The target is a phospholipid/glycerol acyltransferase domain-containing protein from Actinomycetota.

Target sequence: MEETGLTEVFGRRIAQVHRLLRIGARYDVGPPGVQEDGPVIHAANHRSMADLLFAAAAFHEWGQRIRCLAAASYFEKKGIGRLLRDLRCIPVEGAEVLQVATEVLEQGMPIAIMPEGRLVGPEEWDETGVGRPHPGVGRLALDTGLPVVVVGAAGTEELWPKGRTAPRIRPWNRTLLTMRARYLGPIEAEHSRDATAIIWDGVKTCVAEAEAARGG

Starting minibinder: MSPAGVMLAILAAAGSPGFTLYDLLRALAGADERGQLPGINFTDEEYDELSELFFKLLLAMDEDPDSPEAREYRRRLMELFRRYDERERRRQ

The predicted pose of the binder on its target:
């Protein structure tokens, strides 16, 4: 039941996500940051609710397992919560993020986290188009010693701007979504803040690459 | 047939018993592939209404395509496209 039932529900849902994204967007996900099967910490920027759908689609195209950790409040939204559960996302609340992430990694599953901890709109972006990371990602990387992949996504904020209850679905004028990933491996640093800085510099590089792929 | 007319035809078909979310998404993808959707020029307010109704329709159809909720969102979407089509005919 567990793997088989989740696989059937996941398969149906991911097909719907792919079709939805094709109606509302065009996308270019590039190559994955790692080819190996096993626990990997994926760290990404977070500009839009659409990032969760785009990540699910990207990892499915890459043929890779993933469990995205997302704010528990997202799962309270009618319809959206069930979609996220069917896509195998995991609800987390602030203080428990590191514990839950560690448990999932110990089960051998790769995870995705968004160190900004919330949606970051253009009013808060730095020069690269990202906000400030929470230092927990660095602590996770150091405590586990597991490889880190950084991911940058761009364009999702045009499809589903922060603050809107639904995406802008314009089949006649689709927005290009891009994603770029880069392998960092296990992080070497003395303190979690230094590990976070290394990871976040990698995310910024990927976001810049994703933005360049959009022509900009 | 106008892009609004294409959308109205698809939404009308989506009211048929047994028509699923998958059928709707296939129909929209097919129309897009054939270039039948370019040229719709909604105002910003119409785009916001369209986006909300369409998203809610997709979620409702995922739960139960024959539900009262799915029927209501479909009806409201059809009204939106009819208003657009009427406005465009008067302009021409």
């Amino acid at each position: 039941m567990e793997e088989t039932g989740l696989t059937e529900v996941f398969g149906r849902r991911i097909a719907q996500v792919h079709r939805l994204l094709r109606i509302g967007a065009r996308y270019d996900v590039g190559p994955p940051g790692v080819q190996e099967d096993g626990p990997v910490i994926h760290a990404a920027n977070h500009r839009s609710m659409a990032d969760l759908l785009f990540a699910a689609a990207a990892f499915h195209e890459w043929g890779q397992r993933i469990r995205c950790l997302a704010a528990a409040s997202y799962f309270e939204k009618k319809g959206i919560g069930r979609l996220l559960r069917d896509l195998r996302c995991i609800p987390v609340e602030g203080a428990e993020v590191l514990q839950v992430a560690t448990e999932v990694l110990e089960q051998g599953m790769p995870i995705a986290i968004m160190p900004e901890g919330r949606l970051v709109g253009p009013e808060e972006w730095d020069e690269t188009g990202v906000g400030r990371p929470h230092p927990g990602v660095g602590r996770l990387a150091l405590d586990t010693g597991l490889p880190v992949v950084v991911v940058g996504a761009a364009g999702t904020e045009e499809l589903w701007p922060k603050g809107r209850t639904a995406p802008r679905i314009r089949p006649w004028n689709r927005t290009l979504l891009t994603m770029r990933a880069r392998y960092l491996g296990p992080i070497e640093a003395e303190h979690s803040r230094d590990a976070t800085a290394i990871i976040w510099d990698g995310v910024k590089t990927c976001v810049a690459e994703a933005e360049a792929a959009r022509g900009g | 047939m106008s892009p609004a007319g294409v959308m109205l035809a698809i939404l009308a078909a989506a009211g048929s018993p047994g028509f699923t979310l998958y059928d709707l998404l296939r129909a929209l993808a097919g129309a897009d592939e054939r270039g039948q959707l370019p040229g719709i020029n909604f105002t910003d307010e119409e785009y916001d209404e369209l986006s909300e109704l369409f998203f809610k329709l997709l979620l409702a159809m995922d739960e139960d395509p024959d539900s009262p909720e799915a029927r209501e969102y479909r009806r409201r979407l059809m009204e939106l496209f009819r208003r657009y089509d009427e406005r465009e005919r008067r302009r021409q």

All structures and outcomes here are computed predictions, and none rests on a measured affinity.

## Round 1: Phe54

What happens when the binder's phenylalanine 54, in helix 3, changes to histidine?

Predicted affinity falls, so the starting design remains the baseline. Phe54 rests against the target's Ile169, a hydrophobic partner that probably suits polar histidine less well. The variant cannot be placed reliably, so its contacts are unknown.

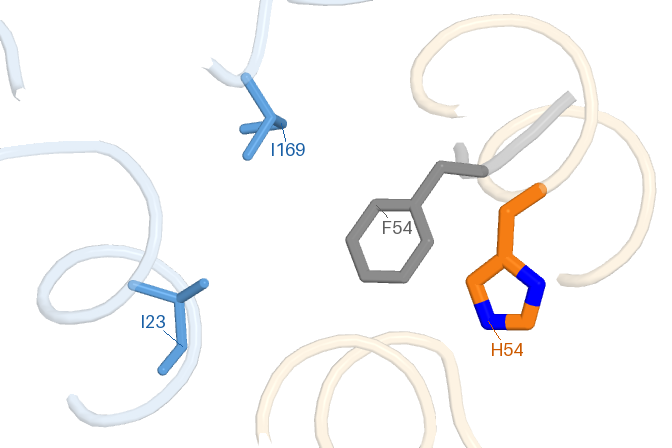
Phenylalanine 54 to histidine near target Ile23 and Ile169, with the old side chain gray, the new one orange and target residues blue. Here and below, any dashes link polar atoms that lie close in one sampled model; the text counts only contacts that most of the models share.

## Round 2: Leu37

Does changing leucine 37 to methionine, in a binder loop, matter?

The variant scores about level with the baseline and is not kept. Leu37 only grazes the target's Pro171 and Trp172, so there may be little to lose, though methionine's placement is uncertain.

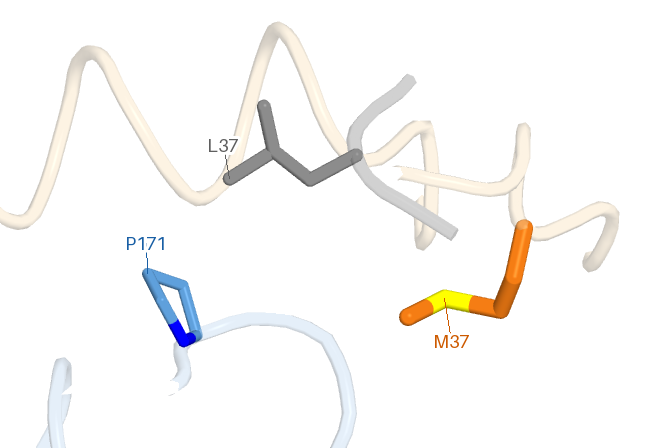
Leucine 37 to methionine near target Pro171, with the variant laid onto the baseline's pose.

## Round 3: Ser51 and Leu59

How do serine 51 to methionine and leucine 59 to histidine fare together in helix 3?

They score below the baseline. Ser51 touches the target's Arg168 and hydrogen-bonds to its Ile169 backbone, while Leu59 lies against target Gly79. Methionine lacks serine's hydroxyl, but with two changes and no trustworthy model of the complex, the cause stays open.

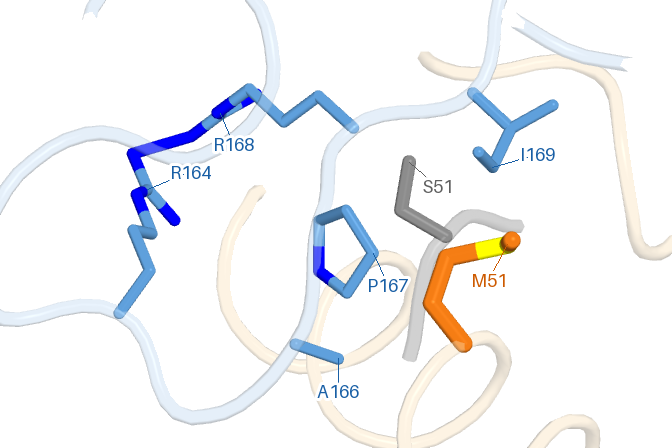
Serine 51 to methionine beside target Arg164, Arg168 and Ile169.

## Round 4: Ile40

What about isoleucine 40 to methionine in the binder's loop?

Predicted affinity is essentially unchanged, and isoleucine stays. Ile40 leans on the target's Trp172. Methionine might supply similar hydrophobic contact, but the modelled arrangement is too uncertain to tell.

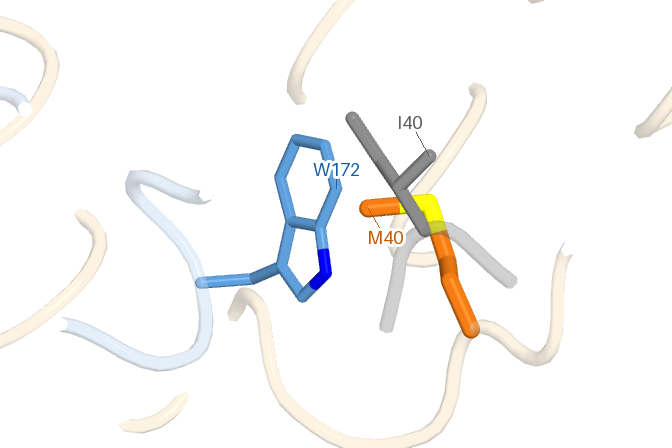
Isoleucine 40 to methionine beside target Trp172.

## Round 5: Ser51

What does serine 51 to aspartate do in helix 3?

Predicted affinity rises sharply, and this variant becomes the baseline. Asp51 keeps the contact with target Arg168 and trades serine's hydrogen bond to the Ile169 backbone for a salt bridge with Arg170. A negative charge plausibly suits this arginine-rich target loop.

Elsewhere, the binder's Phe54 gains contact with target Pro171. The target's Arg19 loses its hydrogen bond with binder Tyr22, but is also no longer close to the positive charge of binder Arg26.

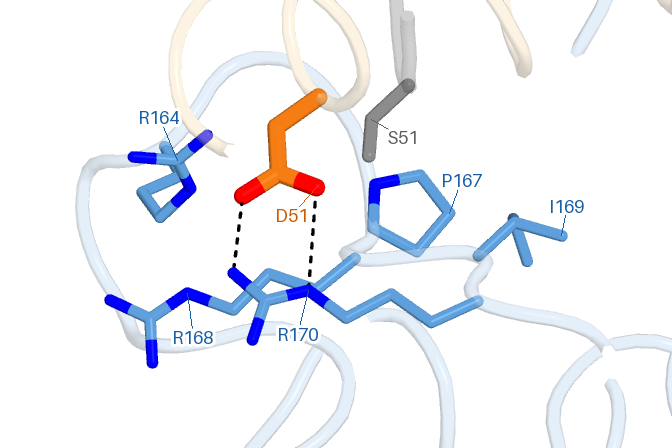
Serine 51 to aspartate among target Arg164, Arg168, Ile169 and Arg170.

## Round 6: Ile40 and Tyr47

What follows from isoleucine 40 to phenylalanine in the loop, with tyrosine 47 to glutamate in helix 3?

The pair scores far below the baseline. Phe40 still touches target Trp172 but lacks the backbone hydrogen bond that Ile40 makes to it in the baseline. Glu47 forms a salt bridge with target Arg170, replacing tyrosine's packing against Arg170 and Trp172 and its hydrogen bond to Trp172.

The binder also shifts. It gains some contacts, but its Leu25 and Leu28 lose packing against the target's helical Arg19, Leu20 and Ile23. New salt bridges apparently do not offset these losses, though neither change can be blamed alone.

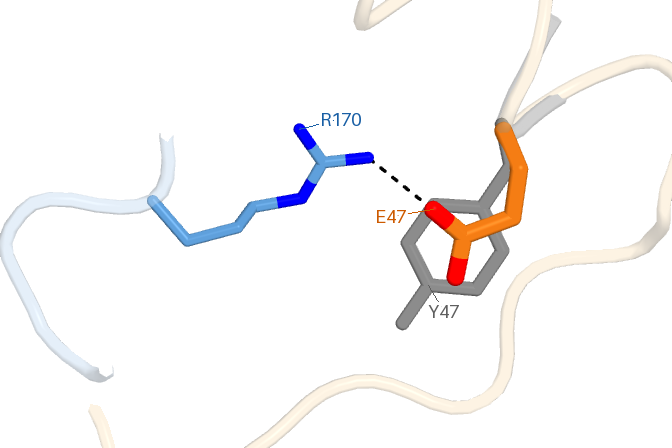
Tyrosine 47 to glutamate beside target Arg170, with the old binder laid onto the new pose.

## Round 7: Leu50

How does helix 3 respond to leucine 50 to tryptophan?

The variant scores above the baseline and replaces it. Leu50 touches only Trp172 on the target. Trp50 keeps that contact, reaches Pro171 and hydrogen-bonds to the Ile169 backbone. Its broad ring and NH donor seem to outweigh the contacts that binder Phe54 and Phe55 lose with Pro171 and Ile169, respectively.

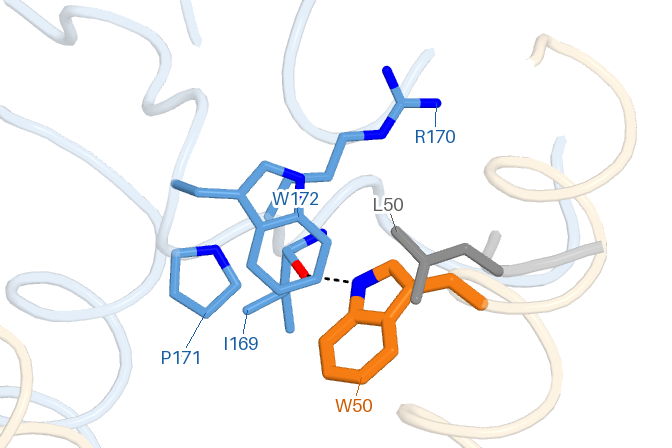
Leucine 50 to tryptophan beside target Ile169, Pro171 and Trp172.

## Round 8: Phe55

Where does phenylalanine 55 to isoleucine, also in helix 3, leave the design?

It scores below the baseline. Phe55 spans the target's Ile80, Trp160, Ala166 and Pro167, whereas Ile55 reaches only Ala166. The binder also loses packing against target Leu20 and a salt bridge from Asp51 to target Arg164. Both side chains are hydrophobic, so the ring's size and shape probably matter.

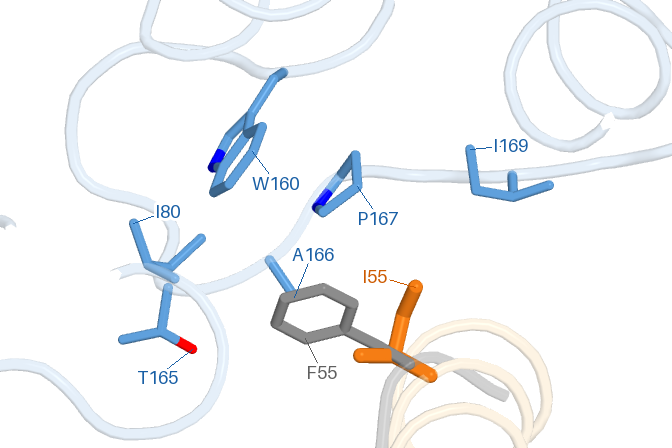
Phenylalanine 55 to isoleucine among target Ile80, Trp160, Ala166 and Pro167.

## Round 9: Leu25 and Phe42

What comes of leucine 25 to valine in helix 2, plus phenylalanine 42 to isoleucine in the loop?

Predicted affinity falls steeply. Leu25 covers the target's Gln16, Arg19, Leu20 and Ile23, of which valine retains only Ile23. Phe42 touches target Trp172, while Ile42 finds no consistent partner. Binder Tyr47 moves its hydrogen bond from Trp172 to target Arg170, and Trp50 loses its bond to the target backbone. Either smaller side chain, or both, could be responsible.

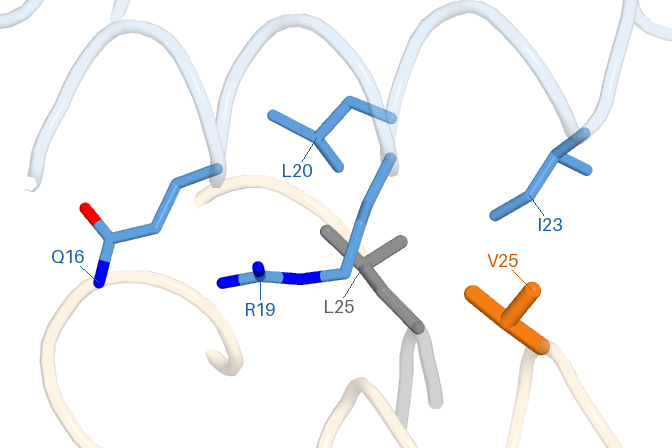
Leucine 25 to valine facing target Gln16, Arg19, Leu20 and Ile23.

## Round 10: Ile40 and Glu63

How does the loop change isoleucine 40 to leucine combine with glutamate 63 to aspartate in helix 3?

Together they score below the baseline. Leu40 preserves the contact with target Trp172, but Asp63 loses glutamate's salt bridge to target Arg82. Aspartate, one carbon shorter, may not reach, although an effect of Leu40 cannot be excluded.

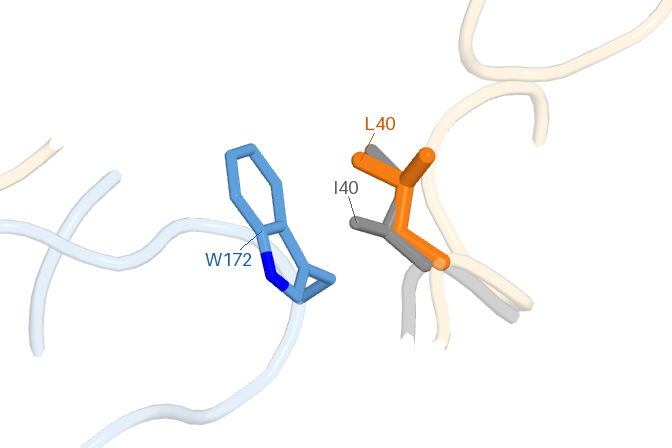
Isoleucine 40 to leucine beside target Trp172.

## Round 11: Leu37

What is the effect of leucine 37 to valine in the loop?

Predicted affinity falls. Valine sits against the target's Pro171 and Trp172, which leucine only brushes, so the contacts do not explain the drop.

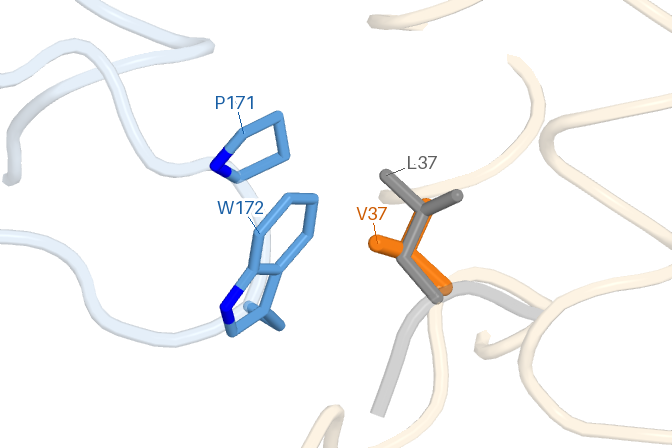
Leucine 37 to valine near target Pro171 and Trp172.

## Round 12: Tyr22 and Tyr47

What about tyrosine 22 to serine in helix 2, alongside tyrosine 47 to asparagine in helix 3?

Predicted affinity rises, and both changes join the baseline. Ser22 hydrogen-bonds to target Gln16, which Tyr22 hardly contacts. Asn47 gives up tyrosine's packing against target Trp172 but keeps a hydrogen bond to it and the contact with Arg170.

Binder Phe55 gains target Thr165, Leu25 loses target Leu20, and Arg26 again approaches target Arg19. Compact polar side chains appear workable at both changed positions, but their separate contributions are unknown.

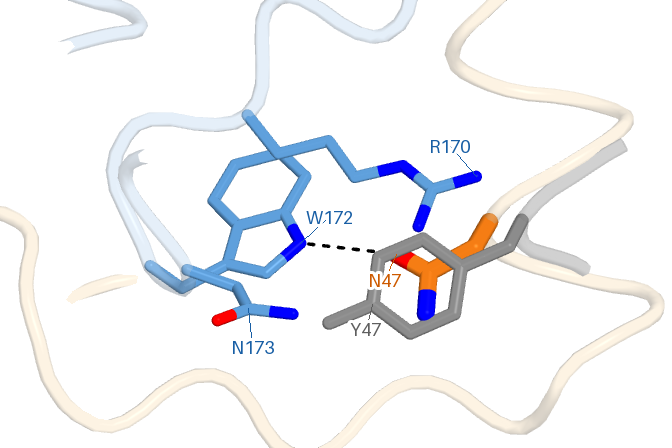
Tyrosine 47 to asparagine beside target Arg170, Trp172 and Asn173.

## Round 13: Arg26

How does arginine 26 to proline fare in helix 2?

It scores below the baseline. Proline keeps arginine's contact with target Arg19 and removes the pairing of positive charges. Binder Leu25 gains target Ile23, while Phe55 loses target Thr165. The likely cost lies within the helix, since proline has no backbone NH for helical hydrogen bonding.

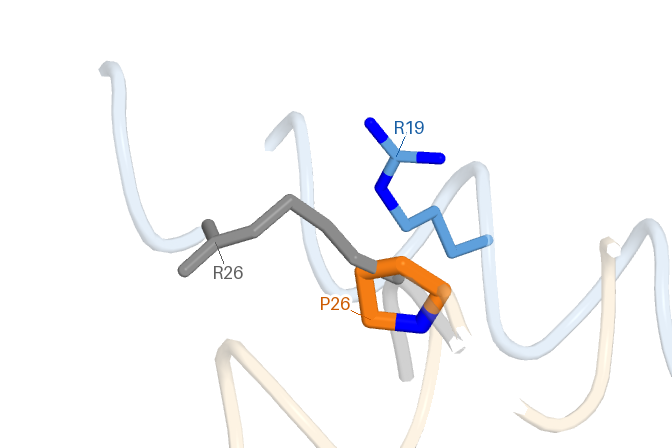
Arginine 26 to proline facing target Arg19.

## Round 14: Leu37

Does leucine 37 to phenylalanine in the loop make a difference?

Predicted affinity holds roughly steady, and leucine stays. Both side chains touch the target's Pro171, and the larger ring finds no additional partner.

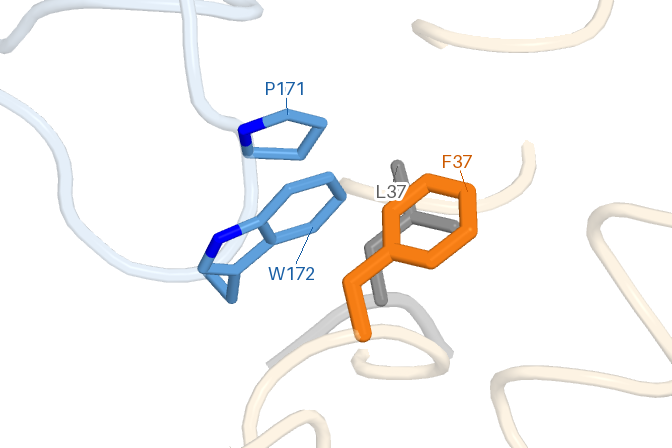
Leucine 37 to phenylalanine near target Pro171 and Trp172.

## Round 15: Arg26

What does arginine 26 to histidine do in helix 2?

It scores about the same as the baseline and is not carried forward. Histidine maintains the contact with target Arg19 without arginine's full positive charge, suggesting that the repulsion costs little.

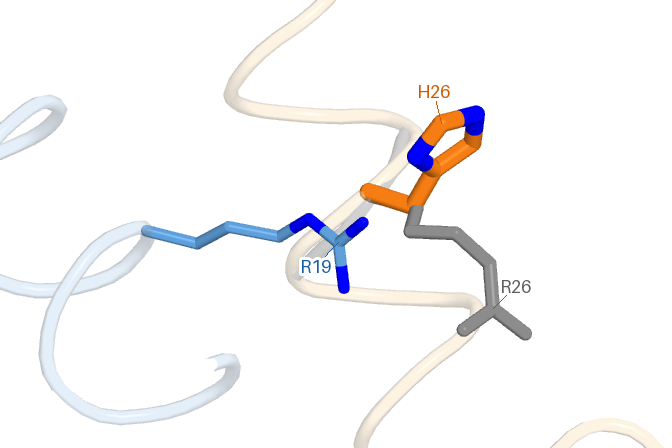
Arginine 26 to histidine facing target Arg19.

## Round 16: Ile40

How does the loop take isoleucine 40 to tryptophan?

Predicted affinity falls. Either residue touches target Trp172, but binder Asp48, Trp50 and Glu52 lose their respective contacts with target Arg164, Pro171 and Thr165. The bulky ring may disturb how helix 3 meets that target loop.

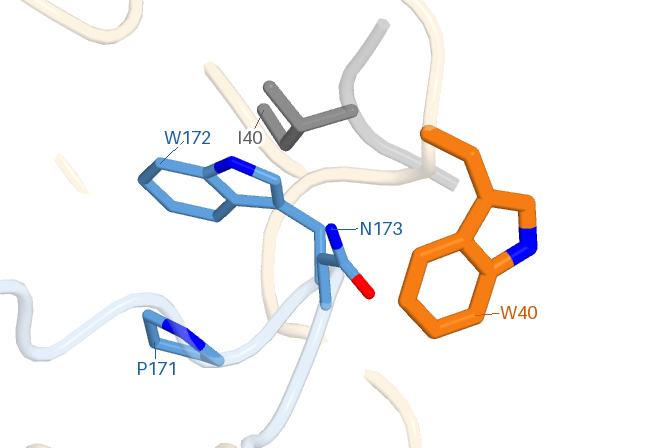
Isoleucine 40 to tryptophan beside target Pro171, Trp172 and Asn173.

## The design overall

Which variant ranks highest?

The round 12 design does, scoring far above the start. It carries tyrosine 22 to serine, tyrosine 47 to asparagine, leucine 50 to tryptophan and serine 51 to aspartate.

Its sequence: MSPAGVMLAILAAAGSPGFTLSDLLRALAGADERGQLPGINFTDEENDEWDELFFKLLLAMDEDPDSPEAREYRRRLMELFRRYDERERRRQ

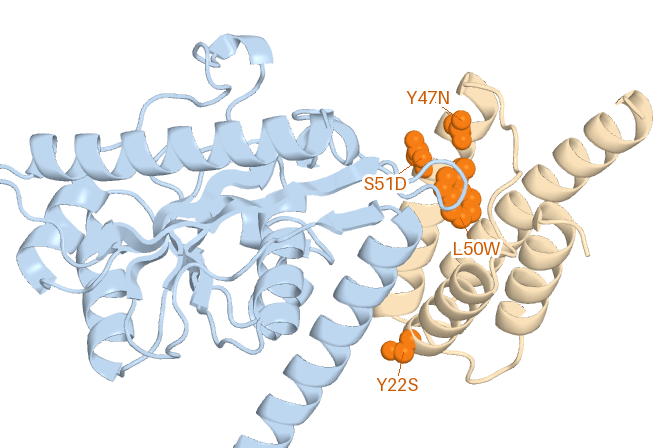
The final complex, with the target pale blue, the binder pale orange and side chains that differ from the start as orange spheres.

What does this target want from a binder?

The predictions favor acidic side chains facing its arginines, most clearly Asp51 near target Arg164 and Arg170. Binder Asp32, Asp48, Asp62 and Glu63 supply further salt bridges. They also favor large aromatics on helix 3: Trp50 against target Pro171 and Trp172, Phe54 against Ile169, and Phe55 against the patch around Trp160. Hydrophobic Leu25 and Leu28 cover the target's helix, while binder Ile40 and Phe42 meet Trp172. Small hydrogen-bonding residues at binder positions 22 and 47 are favored as a pair.

The predictions argue against proline at 26, valine at 37, tryptophan at 40, histidine at 54 and isoleucine at 55, and against shrinking 25 and 42 together. Added negative charge appears to help when the surrounding packing survives.